Mutating a nanobody against a tetratricopeptide repeat protein

The target is a tetratricopeptide repeat-domain-containing protein from Aspergillaceae.

Target sequence: MNSTLQCSTQGGPAISIFELLCQNRSKLMSGPNHVSSIDSIIELGNWYADRGKLAEAEVLYQHALQGYRGALGQYAVSSLETLDSLGIIYSAANKPDEARRMLFSALEGKLKVFGAEHRSTLMTAHNIGKFYADQGENR

Starting nanobody, numbered sequentially along the chain: QVQLVESGGGLVQAGDSLRLSCAASGRTSDIYLMGWFRQAPGKERERVASITVPGGPTDYADSVKGRFTISRDNAKRTLYLQMNTLKPEDTAVYYCAAQDYRARIYWGQGTQVTVSS

Predicted structure:
């Protein structure tokens, strides 16, 4: 499908795995100077998630989570948002134990950082509600 | 915008203590996380410690756990780093940082800490 391998972003969001590896060589090293590169990994993960490519999105989100935690810590806004994204895609991928772990970790952190009434915290609470509704009463 | 000004750096001996301060000014109401980072000669900047602004949890790099303590005076909008049992490996420029709800990071200019043996 595409990708002629290049270390550049095309006019659309079609980024190949090779382009991600190119970005990894120069941009995914830990430390706060690499946050913009980690942001690019999230954008690619979102692109895959929007297209139902959940396994690819998971790989990218896991790399991004490790990068944000190393660079900024576990309570960084970006770390918590990535946990929420992982929970959503695990739920969509029928991985309920992983989804529950990610979503509740995000909620716990967002409660401490933003408080219970902030939009970001409420969004994660909504995602948890949807996760349980999708599971139904019982498996 | 948010402005961060560090102070308290200097030259000390191994085993000494030092306290860094970071005064925050400007539009600080949207800041949810603050922290200290450091950059040693020839190395990339690395996280040292962070604290949530409402006064919640702290987070420390493994290399400083038990020796460094991050704290914040909410009334003065000042972040502190108490550094005890300093080692030559702690020699670095120390930066104050703040993150807003949109994940934008604001940096101070840094203060030098030099630990001689």
């Amino acid at each position: 499908m595409n990708s002629t391998l290049q270390c550049s972003t095309q006019g659309g969001p079609a980024i190949s795995i090779f382009e991600l590896l190119c970005q990894n060589r120069s941009k995914l090293m830990s430390g706060p100077n690499h946050v913009s590169s980690i942001d690019s990994i999230i954008e690619l993960g979102n692109w895959y998630a929007d297209r139902g490519k959940l396994a690819e999105a998971e790989v990218l989100y896991q790399h991004a989570l490790q990068g944000y935690r190393g660079a900024l810590g576990q309570y960084a806004v970006s770390s918590l948002e990535t946990l929420d994204s992982l929970g959503i895609i695990y739920s969509a991928a029928n991985k309920p134990d992983e989804a529950r772990r990610m979503l509740f970790s995000a909620l716990e952190g967002k409660l401490k950082v933003f408080g219970a009434e902030h939009r970001s915290t409420l969004m994660t609470a909504h995602n948890i509600g949807k996760f349980y509704a999708d599971q139904g009463e019982n498996r | 915008q948010v402005q961060l000004v560090e102070s308290g750096g200097g030259l000390v001996q191994a085993g000494d203590s030092l306290r860094l301060s970071c005064a925050a000014s400007g539009r600080t109401s949207d800041i949810y996380l603050m922290g200290w980072f450091r950059q040693a000669p020839g190395k990339e900047r690395e996280r040292v410690a962070s604290i949530t602004v409402p006064g919640g949890p702290t987070d420390y790099a493994d290399s400083v756990k038990g020796r460094f303590t991050i704290s914040r005076d909410n009334a003065k909008r000042t972040l502190y780093l108490q550094m005890n049992t300093l080692k030559p490996e702690d020699t670095a420029v120390y930066y104050c940082a703040a993150q807003d709800y949109r994940a934008r990071i604001y940096w101070g200019q840094g203060t030098q800490v030099t630990v001689s043996s």

All structures and outcomes here are computed predictions, and none has been tested by experiment.

What does Gly55Ser, in the nanobody's CDR2, do in the first round?

It scores below the starting design, which remains the template, meaning the best design so far and the basis for the next round. Gly55 has no consistent contact with the target, and with serine the model cannot place the nanobody reliably. No lost side-chain contact explains this.

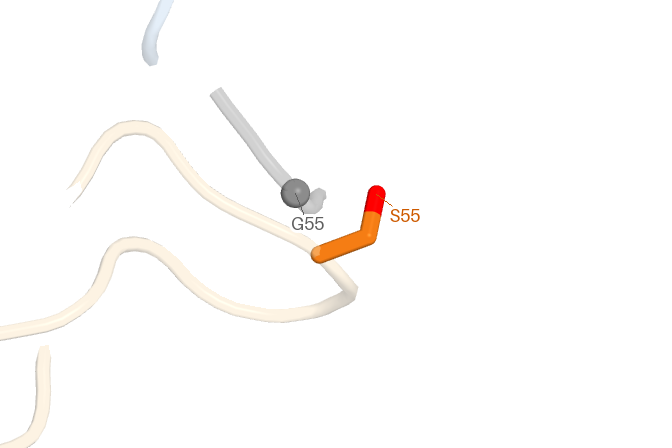
Gly55Ser, with the old side chain gray and the new one orange; target residues, blue in close-ups, are too distant to appear here. The close-ups each come from a single predicted structure, whose polar contacts are dashed; only those that persist from model to model count as bonds in the text.

How does the neighboring CDR2 mutation Pro54Arg fare?

Predicted binding is much stronger, and this becomes the template. Proline only grazes target Lys112 and Val113, whereas arginine lies against target Phe114 and Gly115. In CDR3, the binder's Tyr101 also comes to rest on Phe114. The gain may reflect better coverage of this patch, or a loop freed from proline's rigid ring.

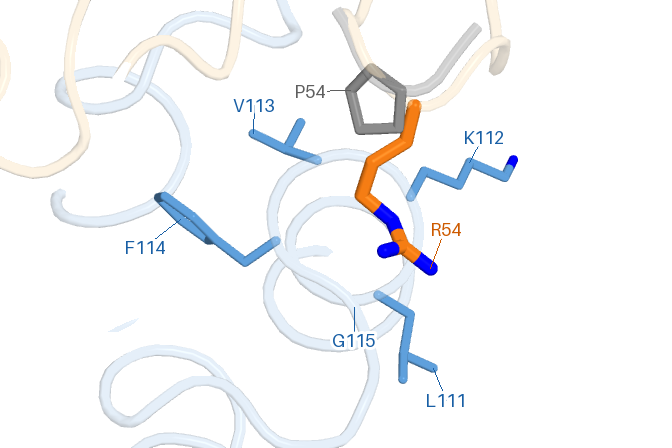
Pro54Arg beside target residues Leu111 through Gly115.

What happens when Gly55Ser is made with Arg54 in place?

The design scores level with the template, so the serine is not kept. It touches target Lys112 and hydrogen bonds to its backbone, but to no net benefit. The same mutation was harmful beside Pro54, so its effect depends on the surrounding loop.

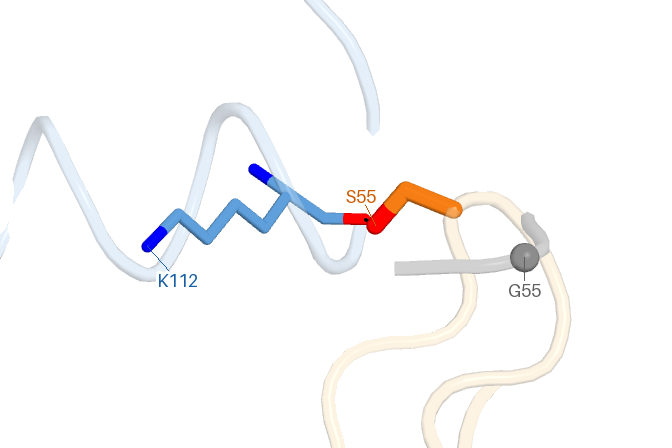
Gly55Ser next to target Lys112.

What comes of pairing Arg54Lys with Pro57Gln in CDR2?

Predicted binding is essentially unchanged, and the template stays. Lysine keeps arginine's positive charge and its contacts with target Phe114 and Gly115, while glutamine takes proline's place against target Tyr75 and Lys112. Both seem to do much the same job as the residues they replace.

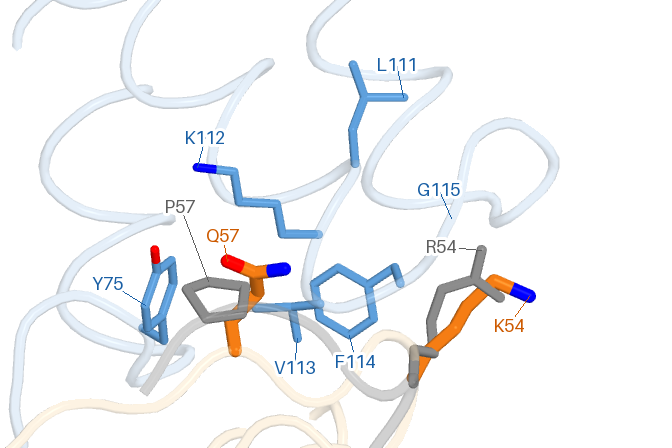
Arg54Lys and Pro57Gln with target Tyr75 and Leu111 through Gly115.

What about a hydrophobic side chain, through Arg54Ile?

This variant scores about the same as the template and is set aside. Isoleucine sits against target Lys112, Val113 and Phe114, and the binder's Ile105 picks up target Val35. Position 54 evidently does not need a positive charge, which suggests that the earlier gain came from packing or from removing proline.

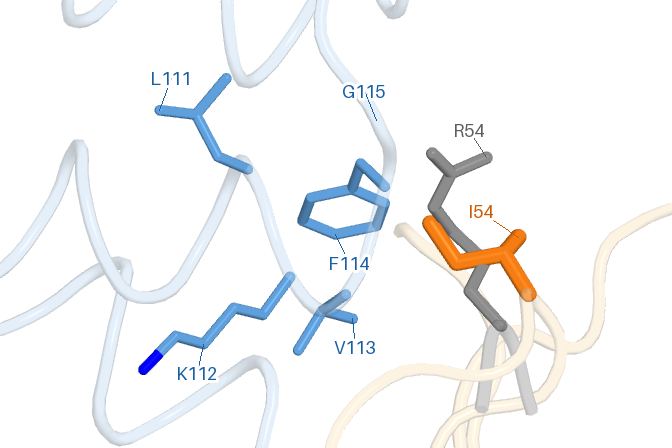
Arg54Ile alongside target Leu111 through Gly115.

How does the model respond to Leu33Asp in CDR1 together with Arg54Trp?

It finds the design far less likely to bind, and neither mutation is kept. In the template, Leu33 rests on target Tyr75 and Ala76, and Arg54 on target Phe114 and Gly115; the variant has no dependable binding position. Burying aspartate's charge could be costly, as could fitting a bulky tryptophan, but their effects cannot be separated.

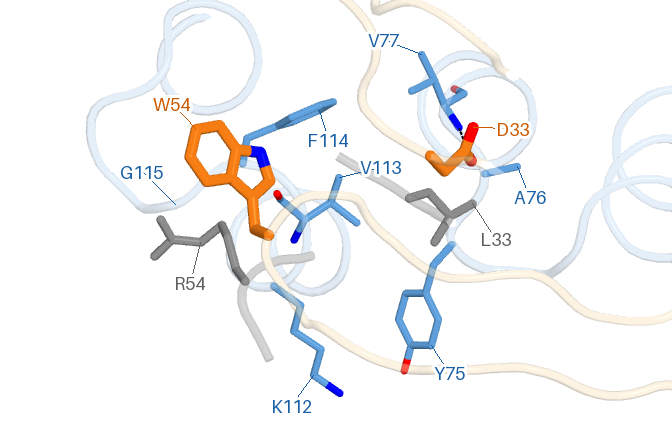
Leu33Asp and Arg54Trp near target Tyr75 through Val77 and Lys112 through Gly115.

Where do the CDR2 mutations Thr52Tyr and Pro57Val lead?

The pair scores far below the template and is dropped. Both original residues touch target Tyr75, with Pro57 also reaching target Lys112, and once they are replaced the model is unsure where the nanobody sits. Tyrosine may be too large for threonine's space, although valine could share the blame.

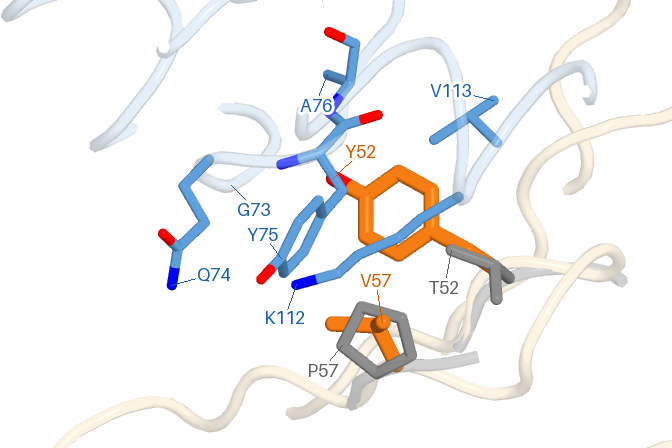
Thr52Tyr and Pro57Val overlaid on the template's pose, near target Tyr75, Lys112 and Val113.

What is the effect of two lysines, Pro57Lys in CDR2 and Tyr101Lys in CDR3?

Predicted binding is much weaker, so the template stands. Lys57 preserves the contacts with target Tyr75 and Lys112. Lys101, however, gives up tyrosine's contacts with target Phe114 and His118 and merely brushes target Val77. The binder's Arg54 also slips from Phe114 to target Val113. Lost aromatic packing is a plausible cause, though neither mutation is tested alone.

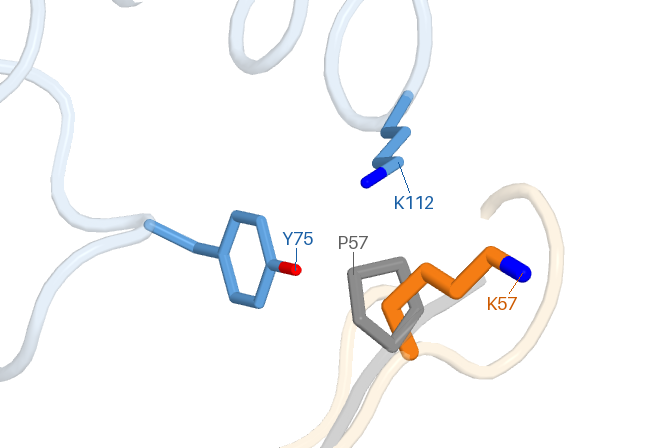
Pro57Lys with target Tyr75 and Lys112.

How does Tyr32Val in CDR1 combine with Thr52Tyr?

The result is far less likely to bind, by the model, and is discarded. In the template, Tyr32 covers target Val113, Phe114 and His118, and Thr52 meets target Tyr75; the variant yields no trustworthy arrangement. Valine is probably too short to span that patch. Thr52Tyr is also suspect, since it has now appeared in two badly scoring pairs.

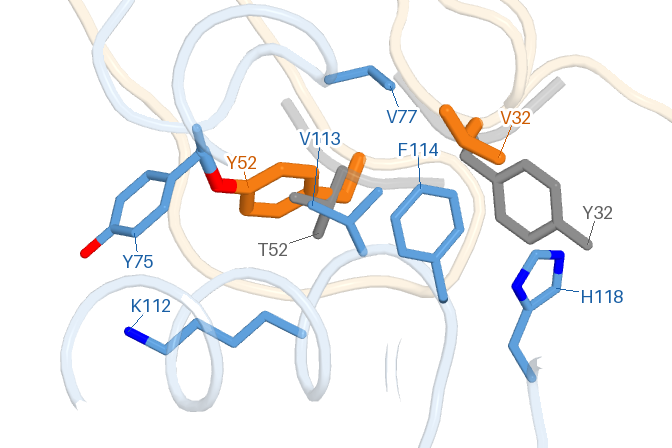
Tyr32Val and Thr52Tyr amid target Tyr75, Val113, Phe114 and His118.

What follows from Leu33Tyr together with Gly55Ser?

The modelled interface improves, and both mutations enter the template. Tyr33 retains leucine's contacts with target Tyr75 and Ala76 and extends to target Leu72, hydrogen bonding to its backbone. Ser55 again bonds to the backbone of target Lys112. The binder's Gln99 and Ala103 now engage target Ser78 and its Ile105 meets target Val35, while its Asp59 loses a hydrogen bond to the backbone of target Gln74.

Gly55Ser alone made no difference on this template, so the tyrosine probably drives the gain, possibly with the serine's help. Its ring offers a nonpolar surface, as leucine does, and its hydroxyl can pair with exposed backbone.

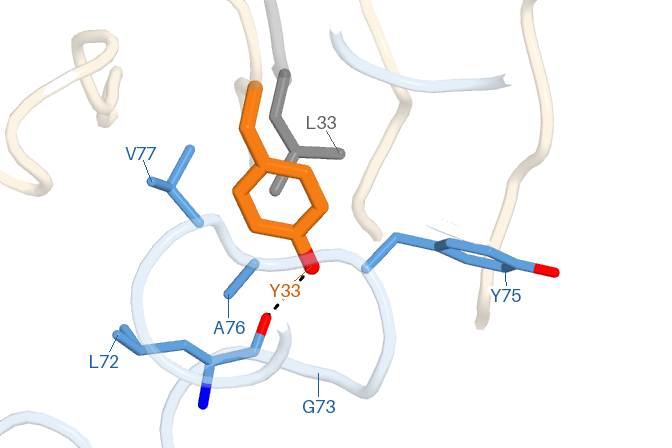
Leu33Tyr beside target Leu72, Gly73, Tyr75, Ala76 and Val77.

What do Thr52Leu and Ser55Thr do to CDR2?

The modelled interface deteriorates sharply, and neither is kept. Thr55 maintains serine's backbone bond to target Lys112. Leu52 still touches target Val113 but trades target Tyr75 for Lys112. The binder's Arg54 loses target Phe114 and its Pro57 loses Lys112, although its Tyr32 gains a hydrogen bond to target His118. The larger leucine may push the loop out of position, but threonine's extra methyl could contribute.

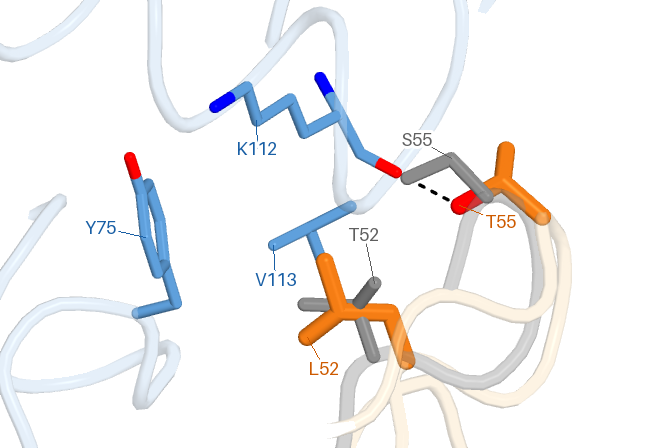
Thr52Leu and Ser55Thr with target Tyr75, Lys112 and Val113.

How does Arg54Met compare with the template?

Predicted binding holds steady, and arginine stays. Methionine lies along target Phe114 and Gly115 without arginine's hydrogen bond to the Phe114 backbone, and the binder's Ile105 leaves target Val35. Neither lost contact appears essential, and position 54 again tolerates an uncharged side chain.

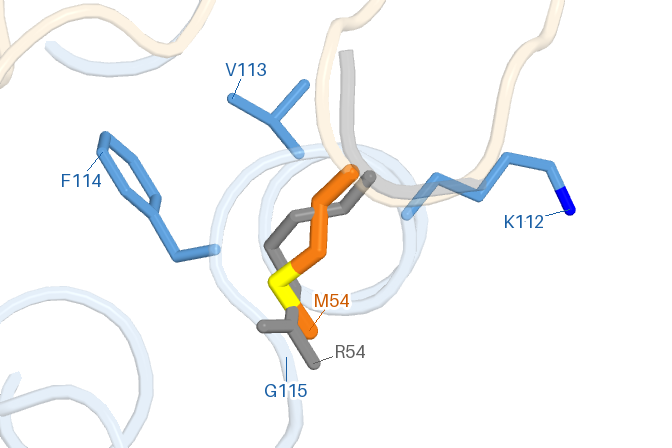
Arg54Met beside target Lys112 through Gly115.

What happens with Ser29Asp in CDR1 and Pro57Ile in CDR2?

The pair scores above the template and replaces it. Position 29 has no lasting contact with the target before or after, and isoleucine touches target Tyr75 and Lys112 just as proline does. The contacts therefore do not explain the gain. A snugger hydrophobic fit or an indirect effect of the added charge is possible, but neither mutation can take sole credit.

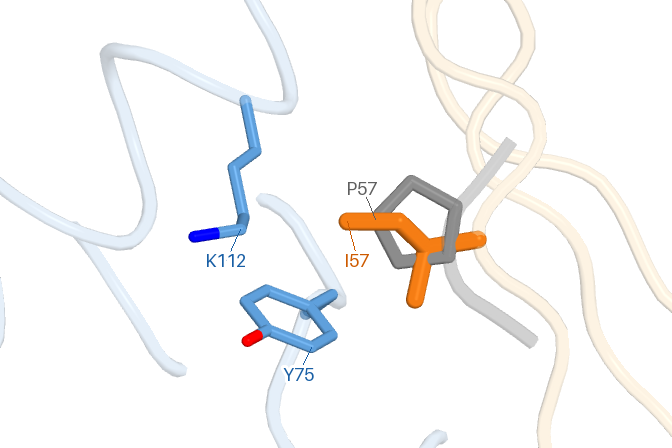
Pro57Ile next to target Tyr75 and Lys112.

What if two leucines go in, as Tyr33Leu and Ile57Leu?

Predicted binding becomes much weaker, and the template is retained. Leu57 keeps the contacts with target Tyr75 and Lys112. Leu33 still meets target Tyr75 and Ala76 but loses both the packing and the backbone bond at target Leu72. The binder's Gln99 and Ala103 let go of target Ser78, while its Asp59 regains the bond to target Gln74. This reverses much of what accompanied Leu33Tyr, pointing toward position 33 without clearing Ile57Leu.

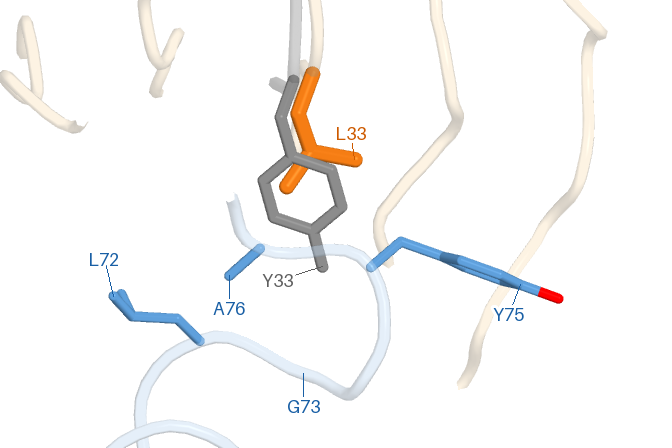
Tyr33Leu with target Leu72, Gly73, Tyr75 and Ala76.

And what does Tyr33Lys do on its own?

It scores far below the template, so tyrosine stays. Where Tyr33 nestles against target Leu72, Tyr75 and Ala76, lysine leaves the model unable to settle on a complex. A flexible, charged chain is probably a poor substitute for a ring in this largely nonpolar spot.

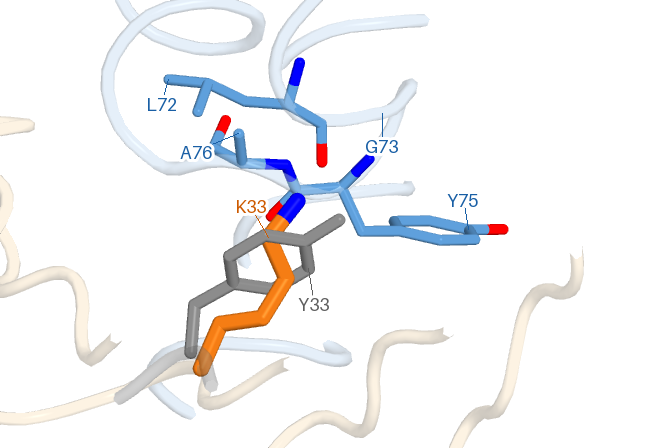
Tyr33Lys overlaid on the template's pose, near target Leu72, Gly73, Tyr75 and Ala76.

How does the adjacent mutation Tyr32Gln turn out?

The design is less likely to bind, by the model, and is not adopted. Tyrosine lies across target Val113, Phe114 and His118 and hydrogen bonds to the histidine, whereas glutamine keeps only the Phe114 contact. Glutamine can form hydrogen bonds too, but it seems to lack the broad, flat surface this patch favors.

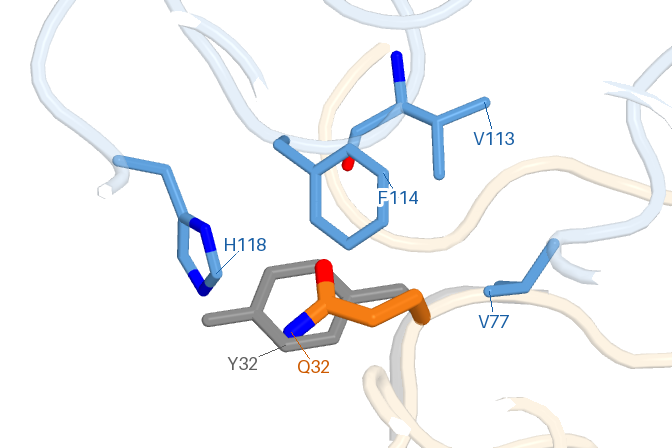
Tyr32Gln among target Val77, Val113, Phe114 and His118.

What results from Thr52Ser combined with Ile57Met?

The modelled interface deteriorates, leaving the template in place. Methionine keeps isoleucine's contacts with target Tyr75 and Lys112, while serine holds on to target Val113 but loses Tyr75. Threonine's methyl group may be what fills that gap, although a poorer fit by methionine cannot be excluded.

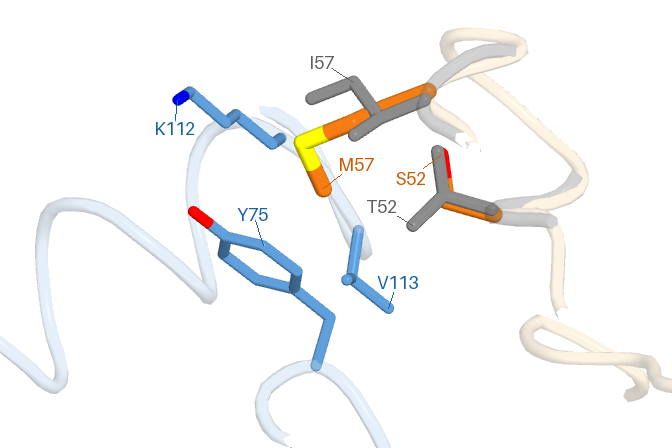
Thr52Ser and Ile57Met beside target Tyr75, Lys112 and Val113.

The best design overall carries Ser29Asp, Leu33Tyr, Pro54Arg, Gly55Ser and Pro57Ile. It scores far above the starting nanobody, and its interface is predicted with confidence.

Final sequence: QVQLVESGGGLVQAGDSLRLSCAASGRTDDIYYMGWFRQAPGKERERVASITVRSGITDYADSVKGRFTISRDNAKRTLYLQMNTLKPEDTAVYYCAAQDYRARIYWGQGTQVTVSS

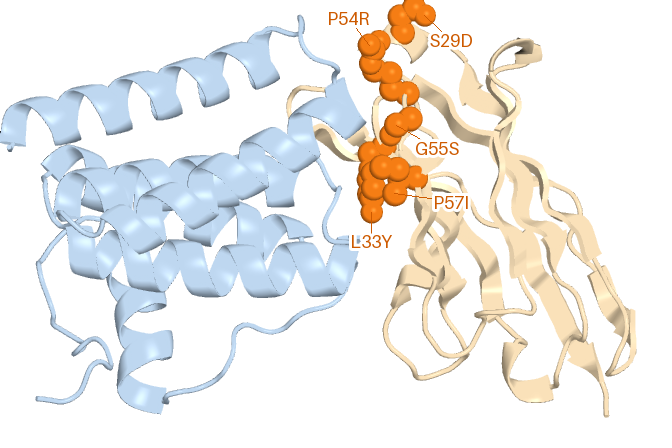
The whole final complex, with the target pale blue, the binder pale orange and the side chains that differ from the start as orange spheres.

What does this target want from a binder?

The predictions favor tyrosines at binder positions 32, 33 and probably 101. Tyr33 reaches target Leu72, Tyr75 and Ala76, while Tyr32 and Tyr101 cover target Phe114 and His118.

In CDR2, they favor threonine at 52, although every replacement there came with another mutation. Position 54 does better without proline and accepts arginine, lysine, isoleucine or methionine, each of which reaches target Phe114. Isoleucine at 57 is favored in combination with Asp29, and serine at 55 adds a backbone hydrogen bond with no evident benefit of its own.

The binder's Phe37, Arg45, Arg47, Ile105 and Trp107 gather around target Pro32 and Leu72, and its Gln99 and Ala103 meet target Val77 and Ser78, but preferences at these positions are untested. The predictions argue against charged residues at 33 or 101, nonaromatic replacements at 32, and side chains larger or smaller than threonine at 52.